Q: What are the two sequences?

A: The target, a Knr4/Smi1-like domain-containing protein from Bacillota: MKTFFNNSYGKDEYLDVYPTDEIIQEVETELGYKLPASYIYLMRHAQNGGIPFKESFPANEATSWAEDSIAITGIMGLGRLAACSLCGEFSSEFWESEWGYPKIGVSICDCPSAGHDMIFLDYRECGPDGEPSVVHVDQEANYKITFLAQNFERFIMGLYHNEF

The starting design, an 82-residue minibinder: MDKRIVEKMKKFAKDPEIRAKIDELYKLVEKLDDDDEEEAEEIVDKLEEIEDEVSKDDKSLLKIIRMFKLLIKKMIEEIKEQ

The predicted pose of the binder on its target:
């Protein structure tokens, strides 16, 4: 679907070059995790990183940011050139080392809190070569982890636009 | 949310001149009307002013500034489409 990403503002923070097989291999090697096939598919066939039109996902628990949902700003591109790419300036290594986020996998989306909550691929139960779940990590609640979806595909398919 | 983000920006800022500009930003955000494009653009301009003066090595403050600009730009786009 060519209308998944909103390109009217801010895309350059997330958008990286086309993710060739070589780039995917390099990124997975640097991260130490196998990336979900659904993420790779989206990055190759829609756009490699950007800001989706649908920004919200249901949450079964309240967070510091909302009672029944979470919001994202962008999806990290698969690469190392964009600032908000998986291996860019604001990769999971930045969030873990500079902002104290737990080392559970890969930061895959940022949220409209300027870094005070984040969306991670969570590899704790599946291991680095498994299919990770998608979780919300709430820095303001002592990095409380809230389960969102069993995998990245379910997360993307469950996104909706919250009209307030 | 917008005021909370500005408060967090100030926690990362060490330079008194940068802190003073963040105080100016706070006043703009405090006055922001949800459907006033001109006020929102003024906030983006102030954020760009602050960004230009922040040290390249101050990664946390720069990230907050960039994220806040994205939030305000989203608001501007929503105003234009109403």
């Amino acid at each position: 679907m060519k209308t998944f990403f909103n390109n009217s503002y801010g895309k350059d923070e997330y958008l990286d070059v086309y993710p060739t097989d070589e780039i995917i291999q390099e990124v997975e090697t640097e991260l130490g995790y196998k990336l979900p096939a659904s993420y790779i598919y989206l990055m190759r066939h829609a756009q490699n990183g950007g800001i989706p039109f649908k920004e919200s996902f249901p949450a079964n628990e309240a967070t510091s940011w909302a009672e029944d949902s979470i919001a994202i700003t962008g999806i990290m591109g698969l690469g190392r050139l964009a600032a908000c790419s998986l291996c860019g300036e604001f990769s999971s290594e930045f969030w873990e080392s500079e902002w104290g986020y737990p080392k559970i996998g890969v930061s895959i989306c940022d949220c409209p809190s300027a870094g005070h909550d984040m969306i991670f691929l969570d590899y704790r139960e599946c291991g680095p070569d498994g299919e990770p779940s998608v979780v919300h990590v709430d820095q303001e609640a002592n990095y409380k982890i809230t389960f969102l979806a069993q995998n990245f595909e379910r997360f993307i398919m469950g996104l909706y636009h919250n009209e307030f | 949310m917008d005021k909370r983000i500005v408060e967090k920006m100030k926690k990362f800022a060490k330079d008194p001149e940068i802190r003073a500009k963040i105080d100016e930003l706070y006043k703009l955000v405090e006055k922001l009307d949800d459907d006033d494009e001109e006020e929102a653009e003024e906030i983006v301009d102030k954020l760009e002013e602050i960004e230009d003066e922040v040290s390249k090595d101050d990664k946390s403050l720069l990230k907050i500034i960039r994220m806040f600009k994205l939030l305000i730009k989203k608001m501007i786009e929503e105003i234009k489409e109403q």

Q: Where do they meet?

A: The binder's fourth helix runs from the target's Phe90, Phe94, Trp95 and Trp99, past the loop around Ala114, to Tyr9. Its first helix reaches the target's Trp65, Trp99, His116 and Glu140. Every structure and outcome here is computed, not measured in an assay.

Q: What happens with isoleucine in place of the binder's Arg66 and arginine in place of Met67?

A: The mutant comes out far behind in the prediction. Originally, Arg66 forms a salt bridge with the target's Glu89, and Met67 rests against Asp110 and Ala114. The mutant cannot be placed reliably, so its contacts are unknown. The starting design remains the current lead.

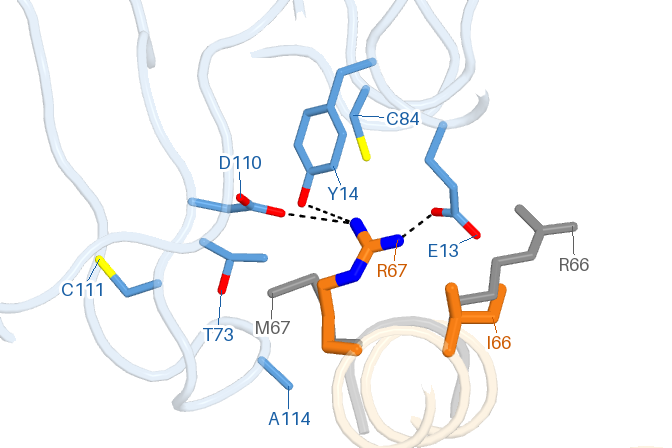
Isoleucine at 66 and arginine at 67 near the target's Glu13, Asp110 and Ala114, with old side chains gray, new ones orange and target residues blue. Throughout, dashed lines are the polar contacts of just the one model drawn; only those that persist from model to model count as bonds in the text.

Q: And tyrosine in place of Lys63?

A: Predicted affinity rises sharply. The lysine lies against the target's Phe90 and Trp95 and pairs with Asp110. Tyrosine keeps those neighbors, trades the salt bridge for a hydrogen bond and also reaches Ala114. Its ring probably suits the aromatic surroundings while its hydroxyl satisfies the aspartate. This becomes the current lead.

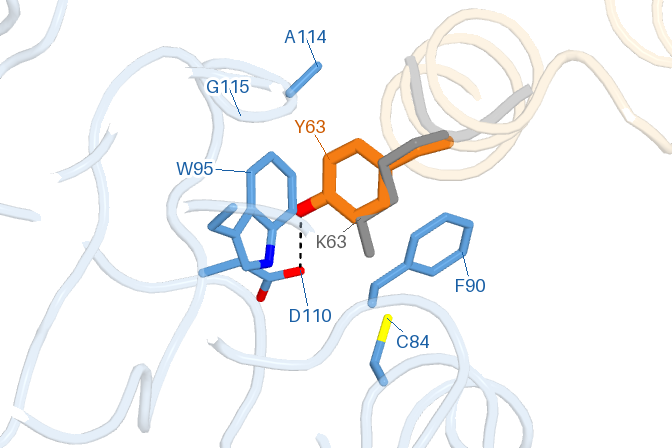
Tyrosine at 63 with the target's Phe90, Trp95, Asp110 and Ala114.

Q: What about glutamate in place of Asp58, with tyrosine in place of Glu77?

A: The pair is predicted to stabilize the complex. Neither acid at 58 holds a steady contact with the target. Glu77 only grazes the target's Ser8 and Tyr9, whereas tyrosine settles against both and Asn6. The broad ring is the likelier contributor, though it is not tested alone. Both substitutions carry forward.

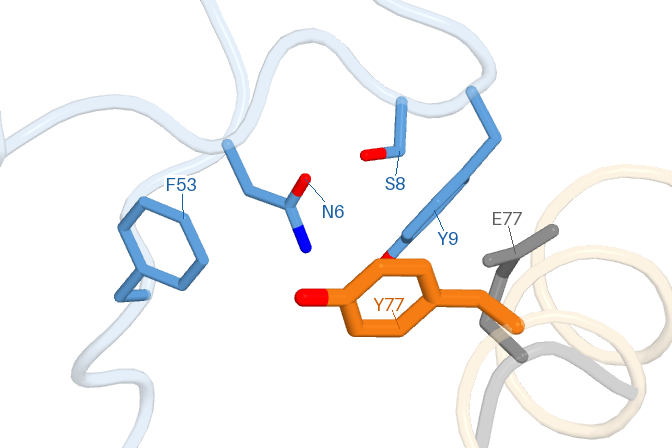
Tyrosine at 77 beside the target's Asn6, Ser8 and Tyr9.

Q: Glutamine in place of Lys8, and lysine in place of Phe12?

A: Predicted affinity holds about steady, and the current lead stays. Glutamine gives up the lysine's contact with the target's Trp65 and its salt bridge to Glu140, but hydrogen-bonds to His116. Lysine at 12 lies against the target's Trp99 as phenylalanine does, presumably using its long hydrocarbon stem.

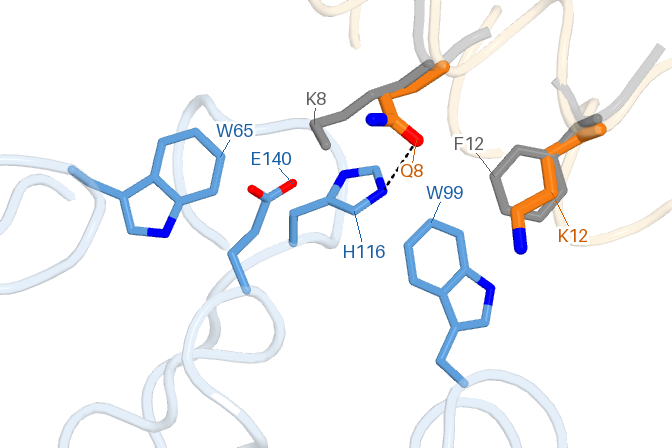
Glutamine at 8 and lysine at 12 with the target's Trp65, Trp99, His116 and Glu140.

Q: How does leucine fare in place of both Phe12 and Lys74?

A: It is predicted to destabilize the complex, so neither substitution is kept. Leu12 loses steady contact with the target's Trp99, perhaps lacking the reach of phenylalanine or lysine. Leu74 still touches the target's Tyr9 but has no charge. Either change could be responsible.

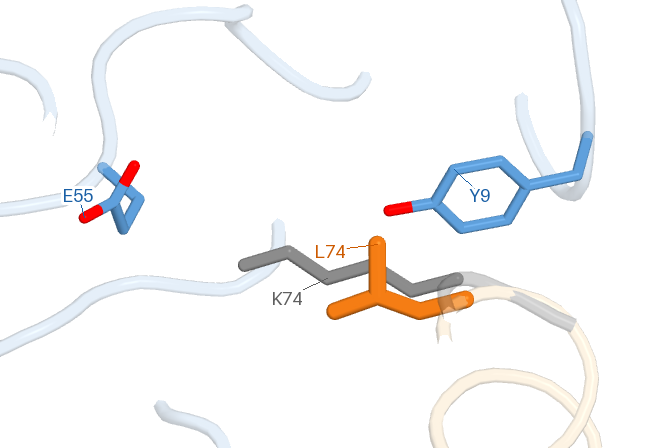
Leucine at 74 near the target's Tyr9 and Glu55.

Q: Phenylalanine in place of Tyr77?

A: The prediction is essentially level. Both rings cover the target's Asn6, Ser8 and Tyr9, which suggests that the hydroxyl adds little. The current lead keeps tyrosine.

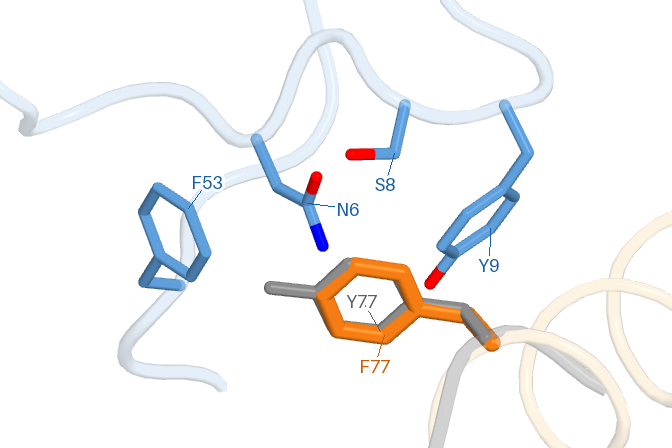
Phenylalanine at 77 beside the target's Asn6, Ser8 and Tyr9.

Q: What follows from tyrosine in place of Arg66 and glutamine in place of Lys74?

A: Predicted affinity falls, and both are dropped. Tyr66 leans on the target's Phe90 but forfeits the salt bridge to Glu89, while Gln74 stays against Tyr9. The binder's Lys8 also loses its bridge to the target's Glu140. Removing positive charges beside an acidic surface may explain the decline.

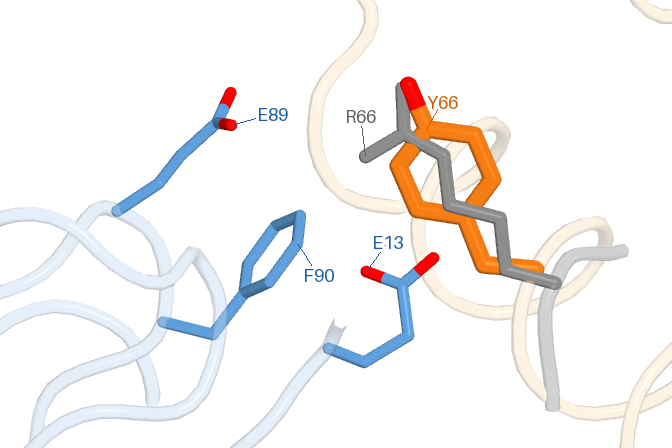
Tyrosine at 66 with the target's Glu13, Glu89 and Phe90.

Q: Histidine in place of Arg4, with threonine in place of Met67?

A: This mutant roughly ties with the current lead in the prediction and is not adopted. Arg4 touches the target's Trp65 and hydrogen-bonds to its Ser64 backbone, whereas histidine makes no lasting contact. Threonine meets the target's Ala114 just as methionine does. Neither long side chain appears essential.

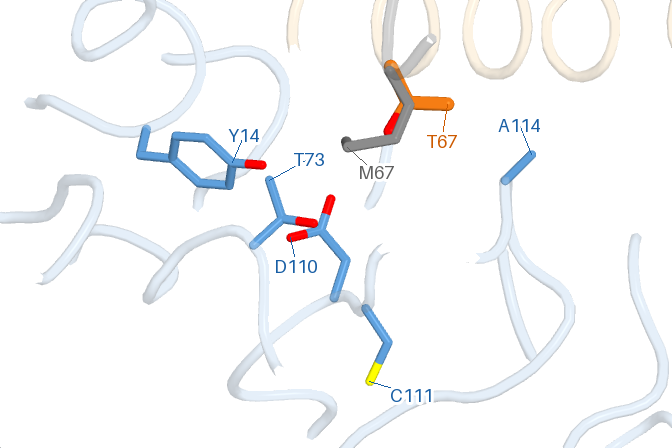
Threonine at 67 near the target's Asp110, Cys111 and Ala114.

Q: And valine in place of Met67, with tyrosine in place of Leu70?

A: The prediction puts it far behind, and the current lead stands. Valine retains the contact with the target's Ala114. Leu70 sits against the target's Gly10 and Tyr14, but tyrosine lies against Tyr9, Ile51 and Thr73 instead. Since the similarly shaped threonine is tolerated at 67, the ring may be too bulky for leucine's place, though valine could share the blame.

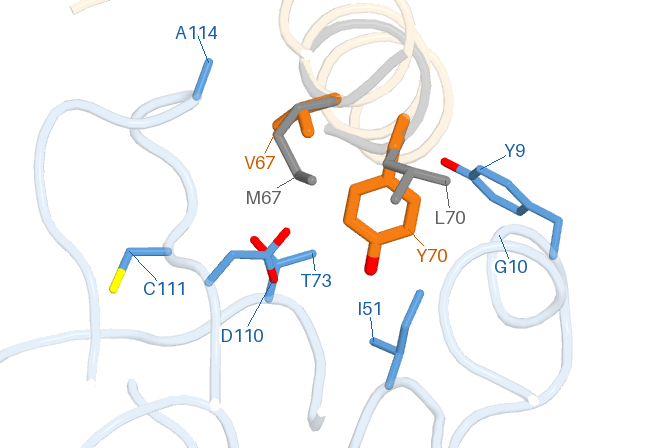
Valine at 67 and tyrosine at 70 with the target's Tyr9, Gly10, Ile51, Thr73 and Ala114.

Q: What about isoleucine in place of Lys8 and tryptophan in place of Tyr63?

A: Together they are predicted to destabilize the complex greatly, and are discarded. Ile8 keeps the target's His116 but loses Trp65 and the Glu140 salt bridge. Trp63 retains tyrosine's neighbors and adds the target's Cys84, but hydrogen-bonds to the Ala114 backbone instead of Asp110. Leaving that aspartate without its partner may be costly, although the isoleucine's effect cannot be separated.

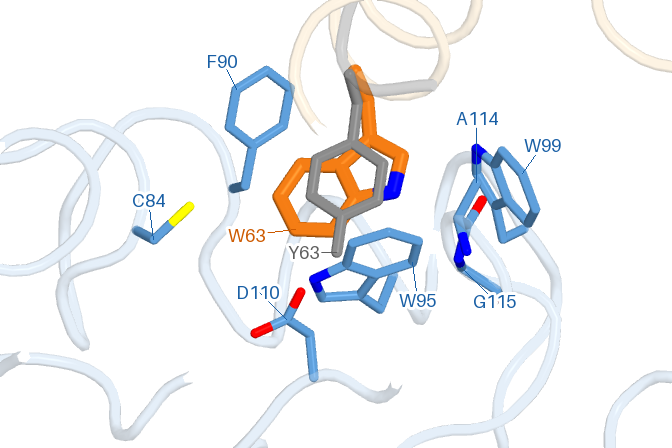
Tryptophan at 63 among the target's Cys84, Phe90, Trp95, Asp110 and Ala114.

Q: Valine in place of Ile5?

A: Predicted affinity hardly moves. Both side chains touch the target's Ser113, so isoleucine's extra carbon seems unimportant. The current lead is unchanged.

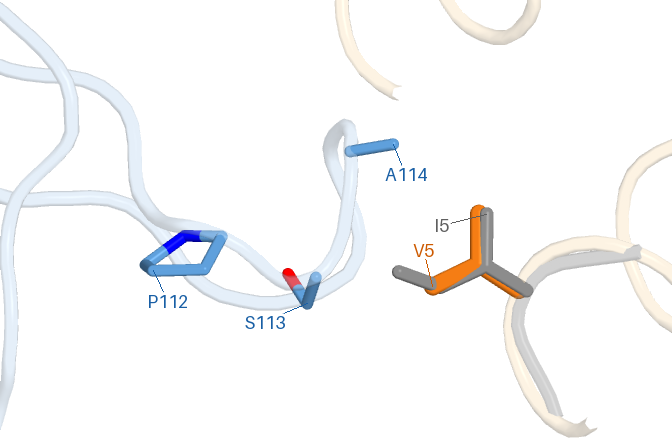
Valine at 5 near the target's Pro112, Ser113 and Ala114.

Q: Glycine in place of Ser60?

A: That comes out behind in the prediction, so serine stays. Ser60 nestles against the target's Trp99 and hydrogen-bonds to it, while glycine merely brushes Trp99 and Phe94. The missing hydroxyl is a likely cause, and glycine may also loosen the helix.

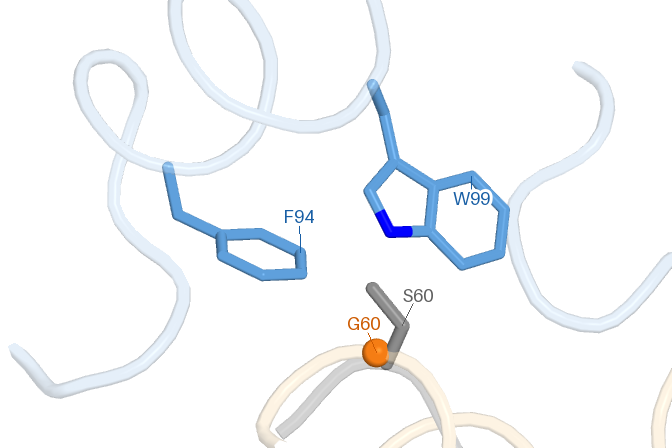
Glycine at 60 near the target's Phe94 and Trp99.

Q: Glutamine in place of Lys80?

A: There is no appreciable change in the prediction, which fits a position where neither residue engages the target steadily. The current lead keeps lysine.

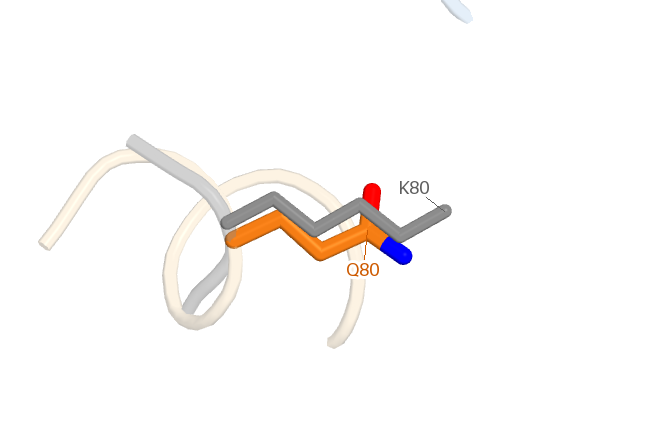
Glutamine at 80, with no target residue close enough to be drawn.

Q: How about phenylalanine in place of Ser60 and lysine in place of Arg66?

A: Predicted affinity falls steeply, and neither carries forward. Phe60 touches the target's Phe94, Glu98 and Trp99 but, like glycine, lacks serine's hydrogen bond. Lys66 pairs with the target's Glu13 instead of Glu89. Wider contact and a preserved charge apparently do not replace the original polar pairings.

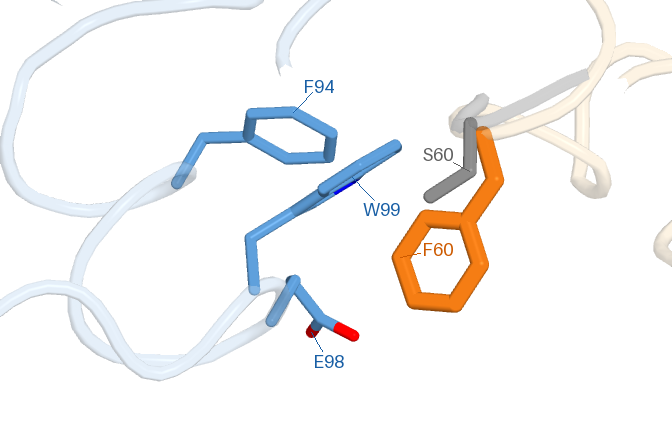
Phenylalanine at 60 against the target's Phe94, Glu98 and Trp99.

Q: Lysine in place of Leu71, and leucine in place of Lys74?

A: The swap comes out behind in the prediction and is set aside. Position 71 still touches the target's Pro112, and 74 still touches Tyr9, so these contacts do not explain the result. Every mutant lacking Lys74 trails, hinting that its charge matters, but each carries another substitution too.

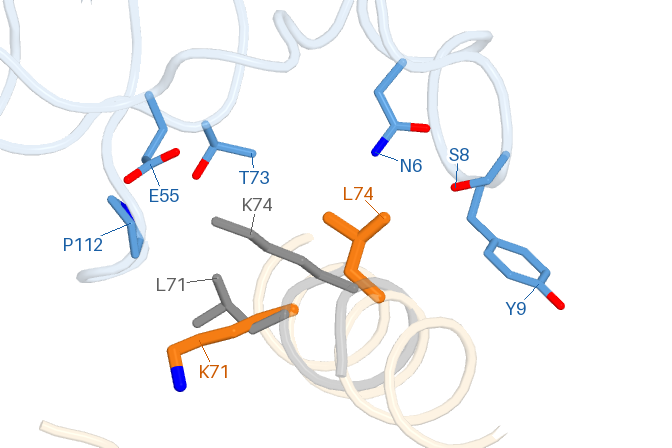
Lysine at 71 and leucine at 74 with the target's Tyr9, Glu55 and Pro112.

Q: And glutamine in place of Ile64, with asparagine in place of Met67?

A: This mutant comes out ahead in the prediction and becomes the current lead. Gln64 keeps isoleucine's contacts with the target's Trp99 and Ala114 and adds a hydrogen bond to the Ala114 backbone. Asn67 stays against Ala114 and hydrogen-bonds to the backbone there and at Cys111. The amides plausibly satisfy loop backbone groups that hydrophobic side chains only cover, though their shares are unknown. Elsewhere, the binder's Lys74 gains a salt bridge to the target's Glu55, and its Arg4 lets go of Ser64 and Trp65.

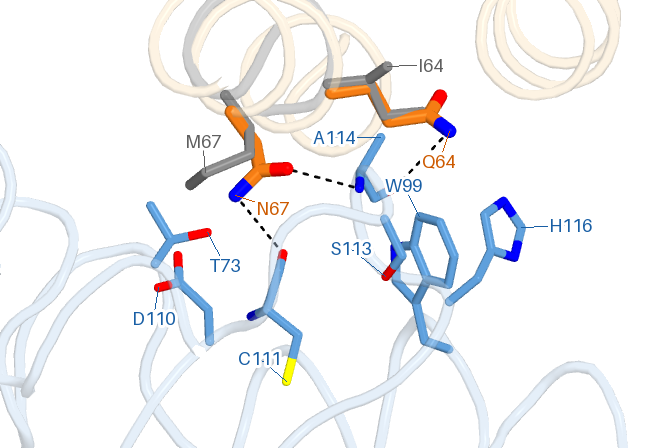
Glutamine at 64 and asparagine at 67 with the target's Trp99, Cys111 and Ala114.

Q: Which design is best overall?

A: That one, with Glu58, Tyr63, Gln64, Asn67 and Tyr77. Its predicted affinity is far above the starting design's, and its interface is modelled with confidence.

Its sequence: MDKRIVEKMKKFAKDPEIRAKIDELYKLVEKLDDDDEEEAEEIVDKLEEIEDEVSKDEKSLLYQIRNFKLLIKKMIYEIKEQ

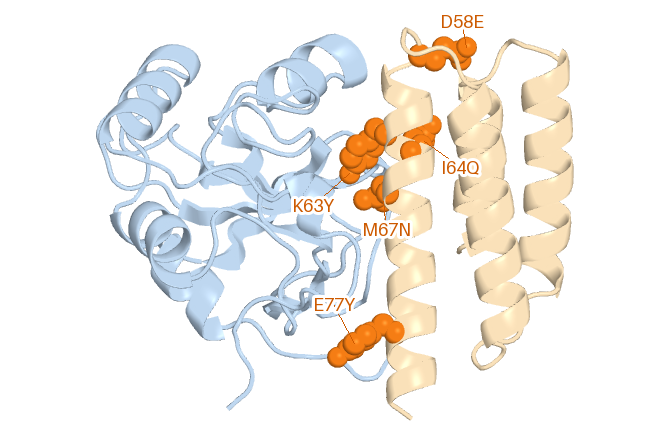
The whole final complex, with the target pale blue, the binder pale orange and side chains that differ from the start as orange spheres.

Q: What does this target want from a binder?

A: The predictions favor a fourth helix that combines close fit with well-placed hydrogen bonds. The clearest preferences are tyrosine at 63, against the target's Phe90 and Trp95 and bonded to Asp110, and serine at 60, bonded to Trp99. Paired substitutions support amides at 64 and 67 for the target's Cys111 and Ala114 backbone, and an aromatic ring at 77 beside its Tyr9.

More tentatively, they favor keeping Leu70, Arg66 and Lys74, along with a polar residue at 8 and enough reach at 12 to meet the target's Trp99. Binder positions 4, 5 and 80 look tolerant. They disfavor glycine at 60 and, judging from pairs, phenylalanine at 60, tryptophan at 63 and tyrosine at 70. Extra bulk is a poor predicted trade when it costs a polar partner or displaces a side chain that already fits.